# Mutating a minibinder against a DUF4258 domain-containing protein

The starting design is an 89-residue minibinder that lays its first helix across strands of the target, a DUF4258 domain-containing protein from unclassified Betaproteobacteria. All structures and effects on binding described here come from computation, not experiment.

Target sequence: MEVAAMATYFTEHARARMQQRGISAAAIDMLLSYGRTSHDHHGGEIVFFDKAARERLAKQDPAAARLARTYAVLGSDGMVVTVGHRYRRIRH

Starting binder: SEEAREELEEYINMAIQIQQDLGYSGGPYQMPFNEDLPEEVLEYMPIGKEEVVVFDKNRYKAVITRDSDGELVLEVTYIGEASEEEAEQ

A model of the two together, with the target as the first chain:
Amino acid sequence: MEVAAMATYFTEHARARMQQRGISAAAIDMLLSYGRTSHDHHGGEIVFFDKAARERLAKQDPAAARLARTYAVLGSDGMVVTVGHRYRRIRH
Amino acid sequence: SEEAREELEEYINMAIQIQQDLGYSGGPYQMPFNEDLPEEVLEYMPIGKEEVVVFDKNRYKAVITRDSDGELVLEVTYIGEASEEEAEQ
């Protein structure tokens, strides 16, 4: 059940950020399945799509652009502790 | 190029947002310099050059350095609230 899965591996903080930032559990599942992981030098891991993966996602499904710039941070226990979007600034 | 500069800005913003979410206490946050970024970004932000970035009405110091293994890392540090003028940029 989706709620039970969120309680299993998302912290309360991560769930709040998912709601605030419009990021679904399904998006995070895709990210955890196909994303690149790097250590953050503070005992955690950052999961994101590298440029090649973002380009592949855009070619396969242009509507997936939002997924392509999603990231997640895992704590040392493997739980997702926060999530967000990689944003570019727009100016006029 | 403009695209390279935008990718660097996006990466810095990501590091700042993580620092805000997990370690907003004034201490530095280090994360790996993303191999995804083109090498030309170092023309905009050379290793060791400190830049002040305003994000969410706050000021951050950003710098690209090397860790103890010699790998590039991005380090961001909260340095105070932005002025109202800075926050509007």

On that helix, binder Met14, Ile18 and Leu22 cover a largely hydrophobic patch formed by target Ile46, Tyr71, Val73, Val81 and Thr82. Around them, binder Glu6, Glu7, Glu10 and Asp21 pair with target arginines, while the binder's first strand runs beside target His39 to His42. This design is the first lead, and all mutations are in the binder.

## Round 1: Met14→Asp

Met14→Asp underperforms the current lead in silico by a wide margin. The methionine rests against target Tyr71 and Arg86, whereas the aspartate variant cannot be placed reliably. A short carboxylate probably cannot replace that packing, even near an arginine.

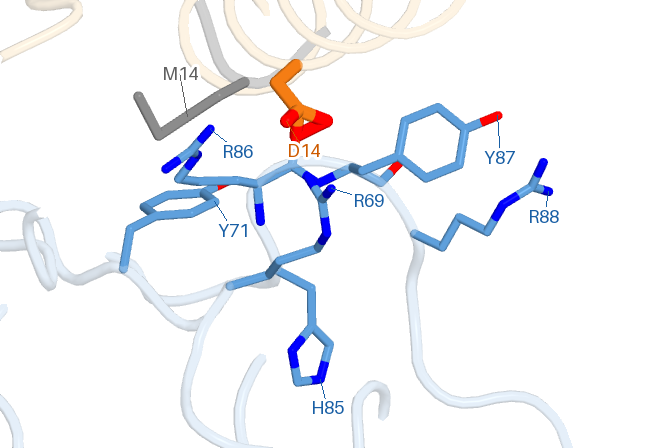
Met14→Asp near target Tyr71 and Arg86, with the old side chain gray, the new one orange and target residues blue. These views use one predicted model apiece and draw its polar contacts as dashes; the text goes by what most predictions agree on, which may be fewer bonds.

## Round 2: Ile18→Gln

This mutation also heavily underperforms in silico. Ile18 sits on target Ile46, Tyr71 and Val73, and with glutamine no dependable binding arrangement emerges. Burying an amide on this nonpolar surface is likely to be costly.

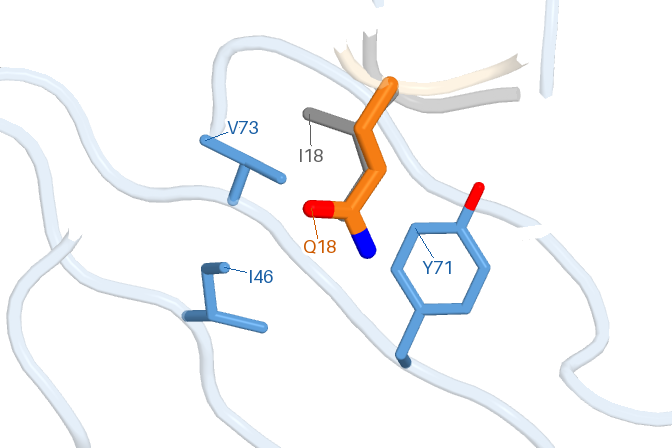
Ile18→Gln beside target Ile46, Tyr71 and Val73.

## Round 3: Ile18→Lys

With lysine at the same position, the design again underperforms severely in silico. Its placement on the target is uncertain, consistent with a patch that accommodates a hydrocarbon but neither an amide nor a charge.

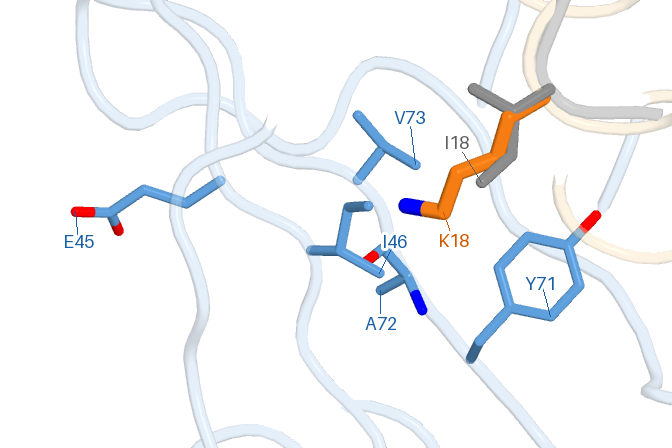
Ile18→Lys, laid onto the earlier design's pose, near target Ile46, Tyr71 and Val73.

## Round 4: Leu22→Gln

Leu22→Gln underperforms in silico, though less severely. Leucine packs against target Val81 and Thr82, which glutamine only grazes. This end of the helix appears to favor a nonpolar side chain too.

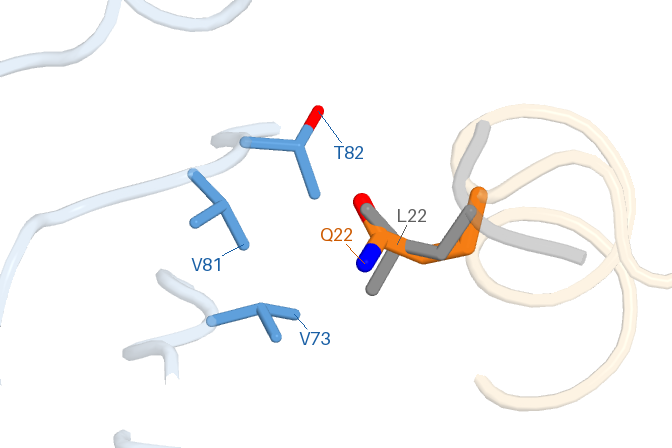
Leu22→Gln with target Val73, Val81 and Thr82.

## Round 5: Glu35→Asp

The variant is level with the current lead in silico and is not kept. In this binder loop, aspartate turns a marginal contact with target Arg36 into a salt bridge, without evident benefit.

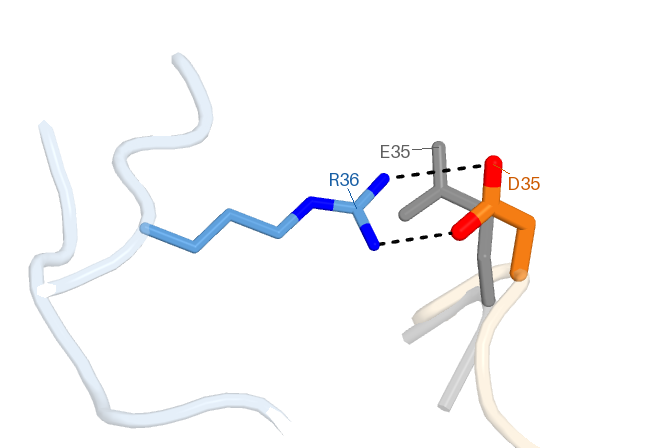
Glu35→Asp next to target Arg36.

## Round 6: Glu10→Leu + Ile18→Val + Leu22→Lys

Together, these mutations greatly underperform in silico. In the lead, Glu10 pairs with target Arg69 and Arg88 while Ile18 and Leu22 cover the hydrophobic patch; the variant has no reliable placement. Removing an acid, shrinking a packing residue and adding a positive charge could each contribute.

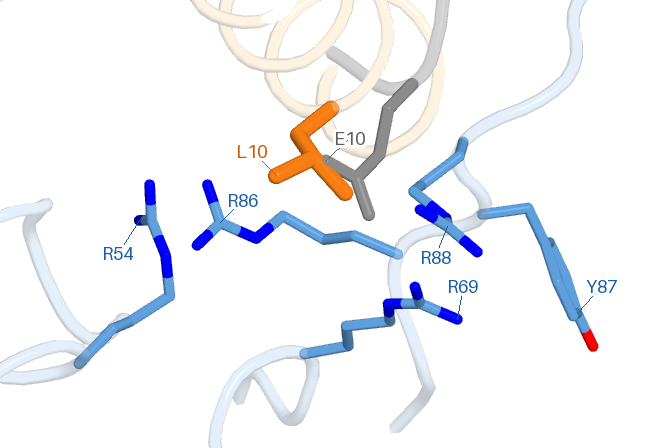
Glu10→Leu among target Arg54, Arg69, Arg86 and Arg88.

## Round 7: Glu7→Asp

Glu7→Asp outperforms the starting design in silico and becomes the current lead. The shorter helix side chain gives up a salt bridge to target Arg54 and only brushes target Lys51, so its contacts do not explain the gain.

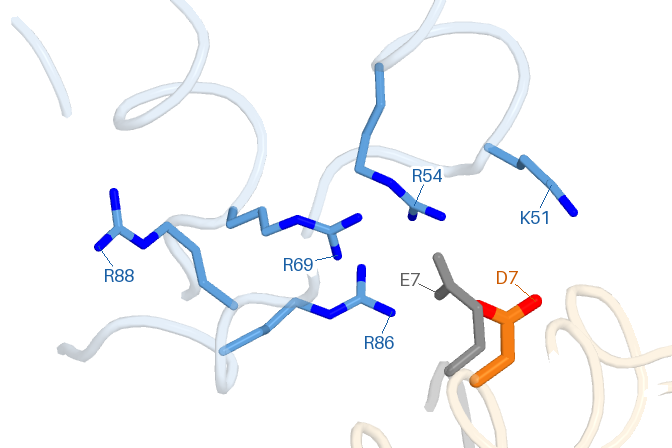
Glu7→Asp near target Lys51 and Arg54.

## Round 8: Asn13→Ser + Gln17→Asp + Val54→Ile

This combination outperforms the current lead in silico, and all three mutations are carried forward. On the helix, Asn13 hardly reaches target Tyr87, whereas serine lies against target Arg88 and Arg89 and hydrogen-bonds to the backbone of Arg89 and Ile90. Position 17 trades a hydrogen bond to the target His85 backbone for one to Tyr71, plus salt bridges to Arg21 and Arg89.

On the second strand, where valine has no lasting contact, Ile54 packs and pairs backbones with target Arg91. Binder Asp21 loses its bridge to target Arg21. A closer hold on the target's basic tail may underlie the gain, but no single mutation can be credited.

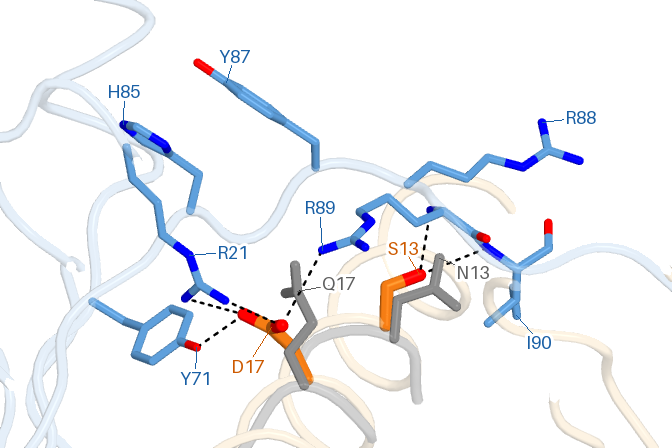
Gln17→Asp and Asn13→Ser with target Arg21, Tyr71, Arg88, Arg89 and Ile90.

## Round 9: Leu22→Glu + Asn34→Gln + Gln89→Arg

In silico, this set underperforms by a large margin. Glu22 scarcely meets target Val73, Val81 and Thr82, which leucine covers. In the loop, Gln34 retains a hydrogen bond to target Ser38 and adds packing against Phe48, while the binder's terminal Arg89 loses a faint contact with target Arg91 and His92. Lost packing at position 22 would agree with round 4, although it is not isolated here.

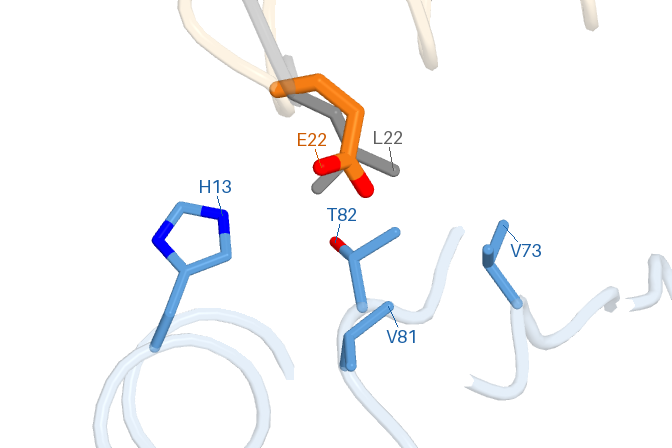
Leu22→Glu facing target Val73, Val81 and Thr82.

## Round 10: Arg5→Lys + Tyr11→Lys

The pair sharply underperforms in silico. Helix position 5 has no stable target contact with either side chain, and Lys11 loses tyrosine's light touch on target Arg86. Nearby salt bridges rearrange, with those to target Arg54 gained and others to Arg69 and Arg88 lost. Extra positive charge beside this basic surface is a possible cause.

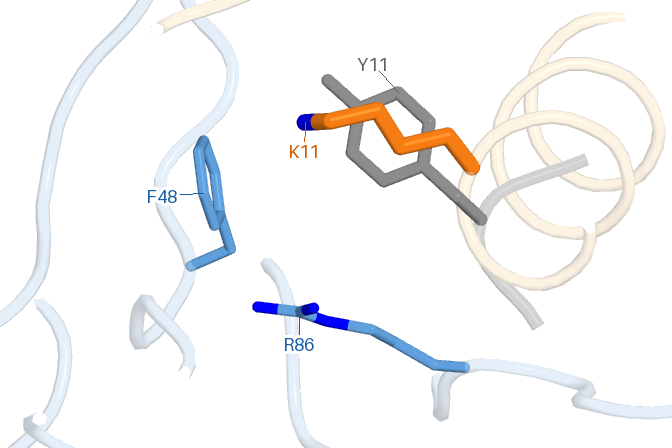
Tyr11→Lys near target Phe48 and Arg86.

## Round 11: Met14→Gln + Asp67→Glu

Here the variant strongly underperforms the current lead in silico. Gln14 still lies against target Tyr71 and Arg86, and position 67, on the third strand, still skims target His41. However, binder Glu9 and Ser13 lose contacts with the target's tail. Polarity at position 14 is the likelier cause, given round 1.

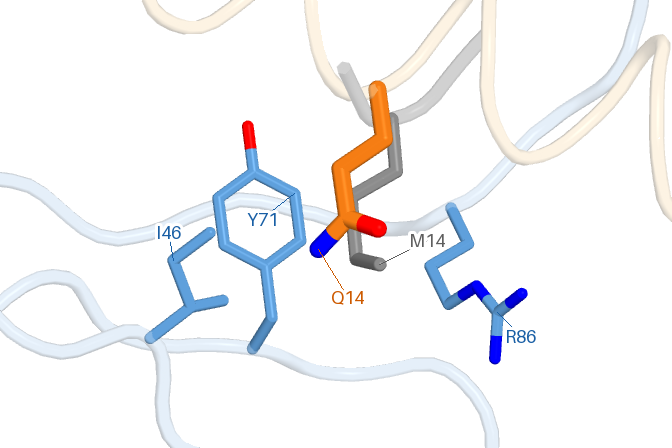
Met14→Gln with target Ile46, Tyr71 and Arg86.

## Round 12: Pro32→Gln + Arg59→Lys

These mutations outperform the current lead in silico, and both are kept. On the first strand, Pro32 simply rests on target Ser38 and His39, whereas Gln32 makes backbone hydrogen bonds with both. Proline lacks a backbone NH, so replacing it plausibly improves strand pairing. Position 59, on the third strand, has no persistent contact before or after, though its contribution is not tested separately.

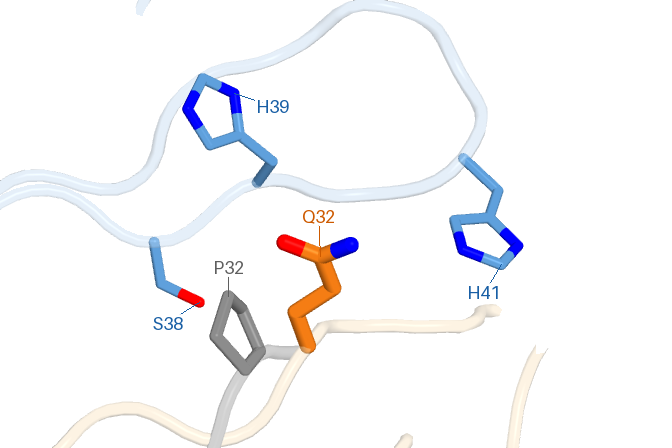
Pro32→Gln alongside target Ser38, His39 and His41.

## Round 13: Gln32→Tyr

Tyrosine here underperforms markedly in silico. It preserves the backbone bonds to target Ser38 and His39 and the packing on His39, so local contacts do not explain the drop. Farther away, binder Glu6 and Glu9 lose contacts with the target's tail. Backbone pairing alone is apparently not enough.

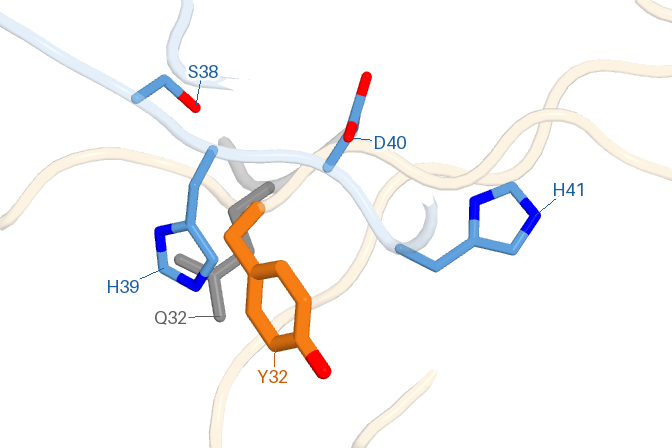
Gln32→Tyr beside target Ser38, His39, Asp40 and His41.

## Round 14: Gln30→Met + Glu35→Asp

The result is roughly a tie in silico, and the current lead stays. Met30 keeps glutamine's strand pairing and packing with target His41, suggesting some tolerance in that side chain. This time Asp35 loses the salt bridge to target Arg36, the reverse of round 5, again with little apparent effect.

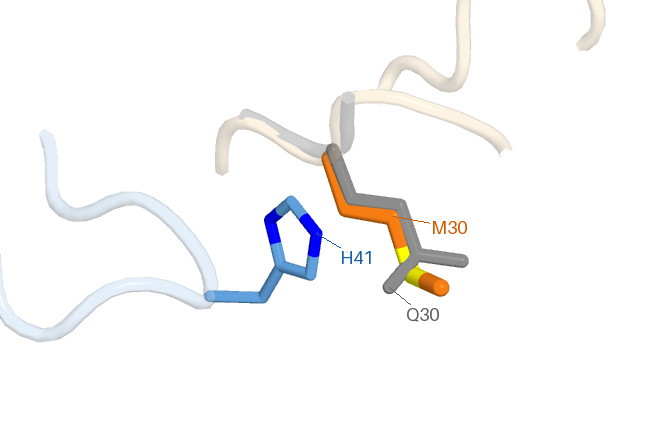
Gln30→Met against target His41.

## Round 15: Leu37→Met

Leu37→Met outperforms the current lead in silico and is carried forward. Leucine in this loop makes no sustained contact, while methionine packs against target Lys51, perhaps because its flexible chain can reach the lysine's hydrocarbon stem. Binder Asp7 also switches its salt bridge from target Lys51 to Arg54.

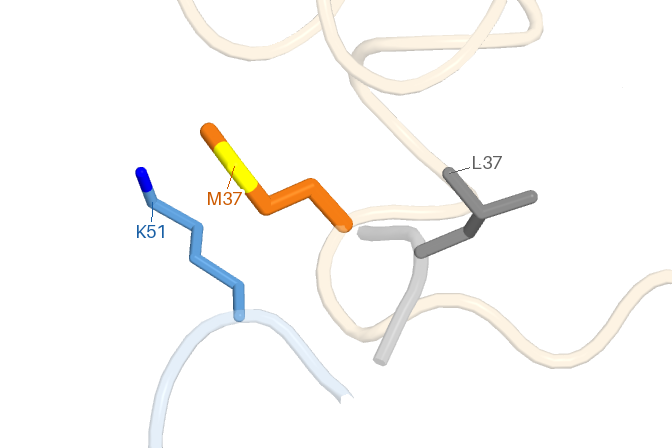
Leu37→Met at target Lys51, with the old binder laid onto the new pose.

## Round 16: Asp36→Lys + Phe55→Gly

This pair underperforms steeply in silico. Loop residue Asp36 forms a salt bridge with target Arg36 and hydrogen-bonds to the backbone of target Lys51 and Ala52. Lysine keeps only a glancing contact with that arginine, although it removes a like-charge approach to target Asp50. On the second strand, glycine erases Phe55's packing against target Arg89 and Ile90. Either loss could account for the result.

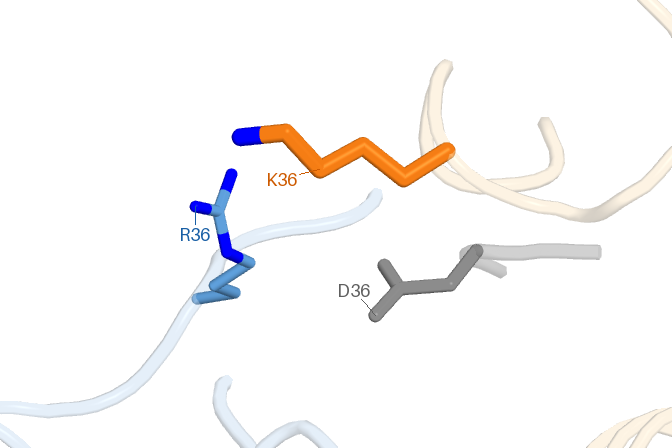
Asp36→Lys near target Arg36, with the old binder laid onto the new pose.

## Round 17: Asp56→Asn

With Asp56→Asn, the design greatly underperforms in silico. The loop aspartate pairs with target Arg89, whereas the similarly sized but neutral asparagine holds no contact. Binder Glu9 also releases target Arg88 and Ile90, suggesting that the charge at position 56 helps position the tail.

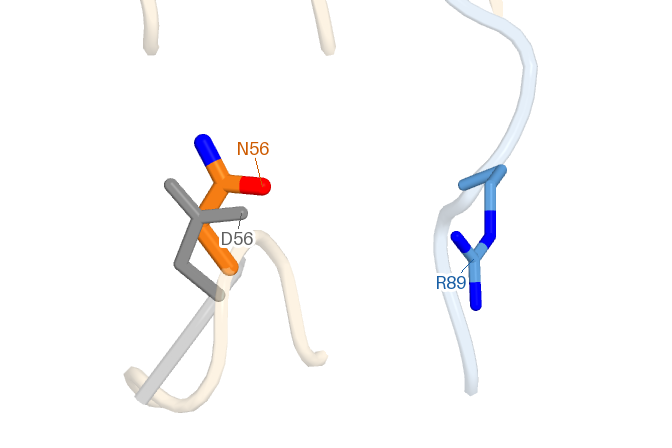
Asp56→Asn next to target Arg89.

## The resulting design

The best design comes from round 15 and carries Glu7→Asp + Asn13→Ser + Gln17→Asp + Pro32→Gln + Leu37→Met + Val54→Ile + Arg59→Lys. It far outperforms the start in silico, with a confidently predicted interface.

Final binder: SEEAREDLEEYISMAIDIQQDLGYSGGPYQMQFNEDMPEEVLEYMPIGKEEVVIFDKNKYKAVITRDSDGELVLEVTYIGEASEEEAEQ

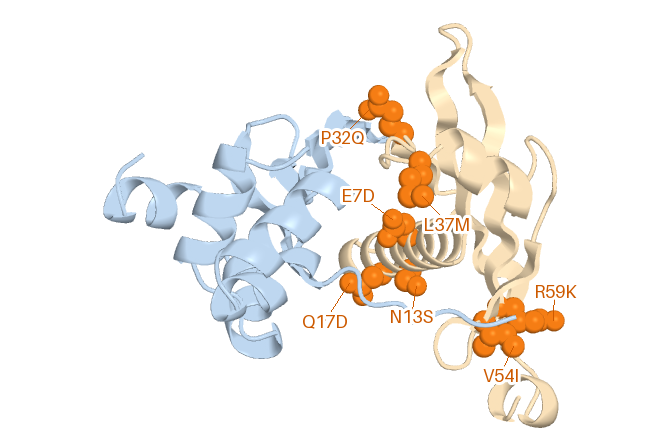
The final complex, with the target pale blue, the binder pale orange and side chains that differ from the start as orange spheres.

## What the predictions favor

At the center, the predictions favor nonpolar side chains at binder positions 14, 18 and 22, covering the patch around target Ile46, Tyr71, Val73 and Val81. Around it, they favor acids facing target arginines, most clearly binder Asp56 opposite Arg89. Not every salt bridge matters equally: that from position 35 to target Arg36 appears dispensable.

At the edges, single mutations support Asp7 and Met37 in the binder. Grouped mutations support a small polar Ser13, an acidic Asp17 and a nonpolar Ile54 along the target's tail, and Gln32 pairing with target His39. Binder Asp36 and Phe55 also look worth preserving.

The changes to avoid are polar or charged residues on the hydrophobic patch, tyrosine at position 32 and loss of the charge at position 56. Added positive charge also looks unfavorable for predicted binding, although most of that evidence comes from combined mutations.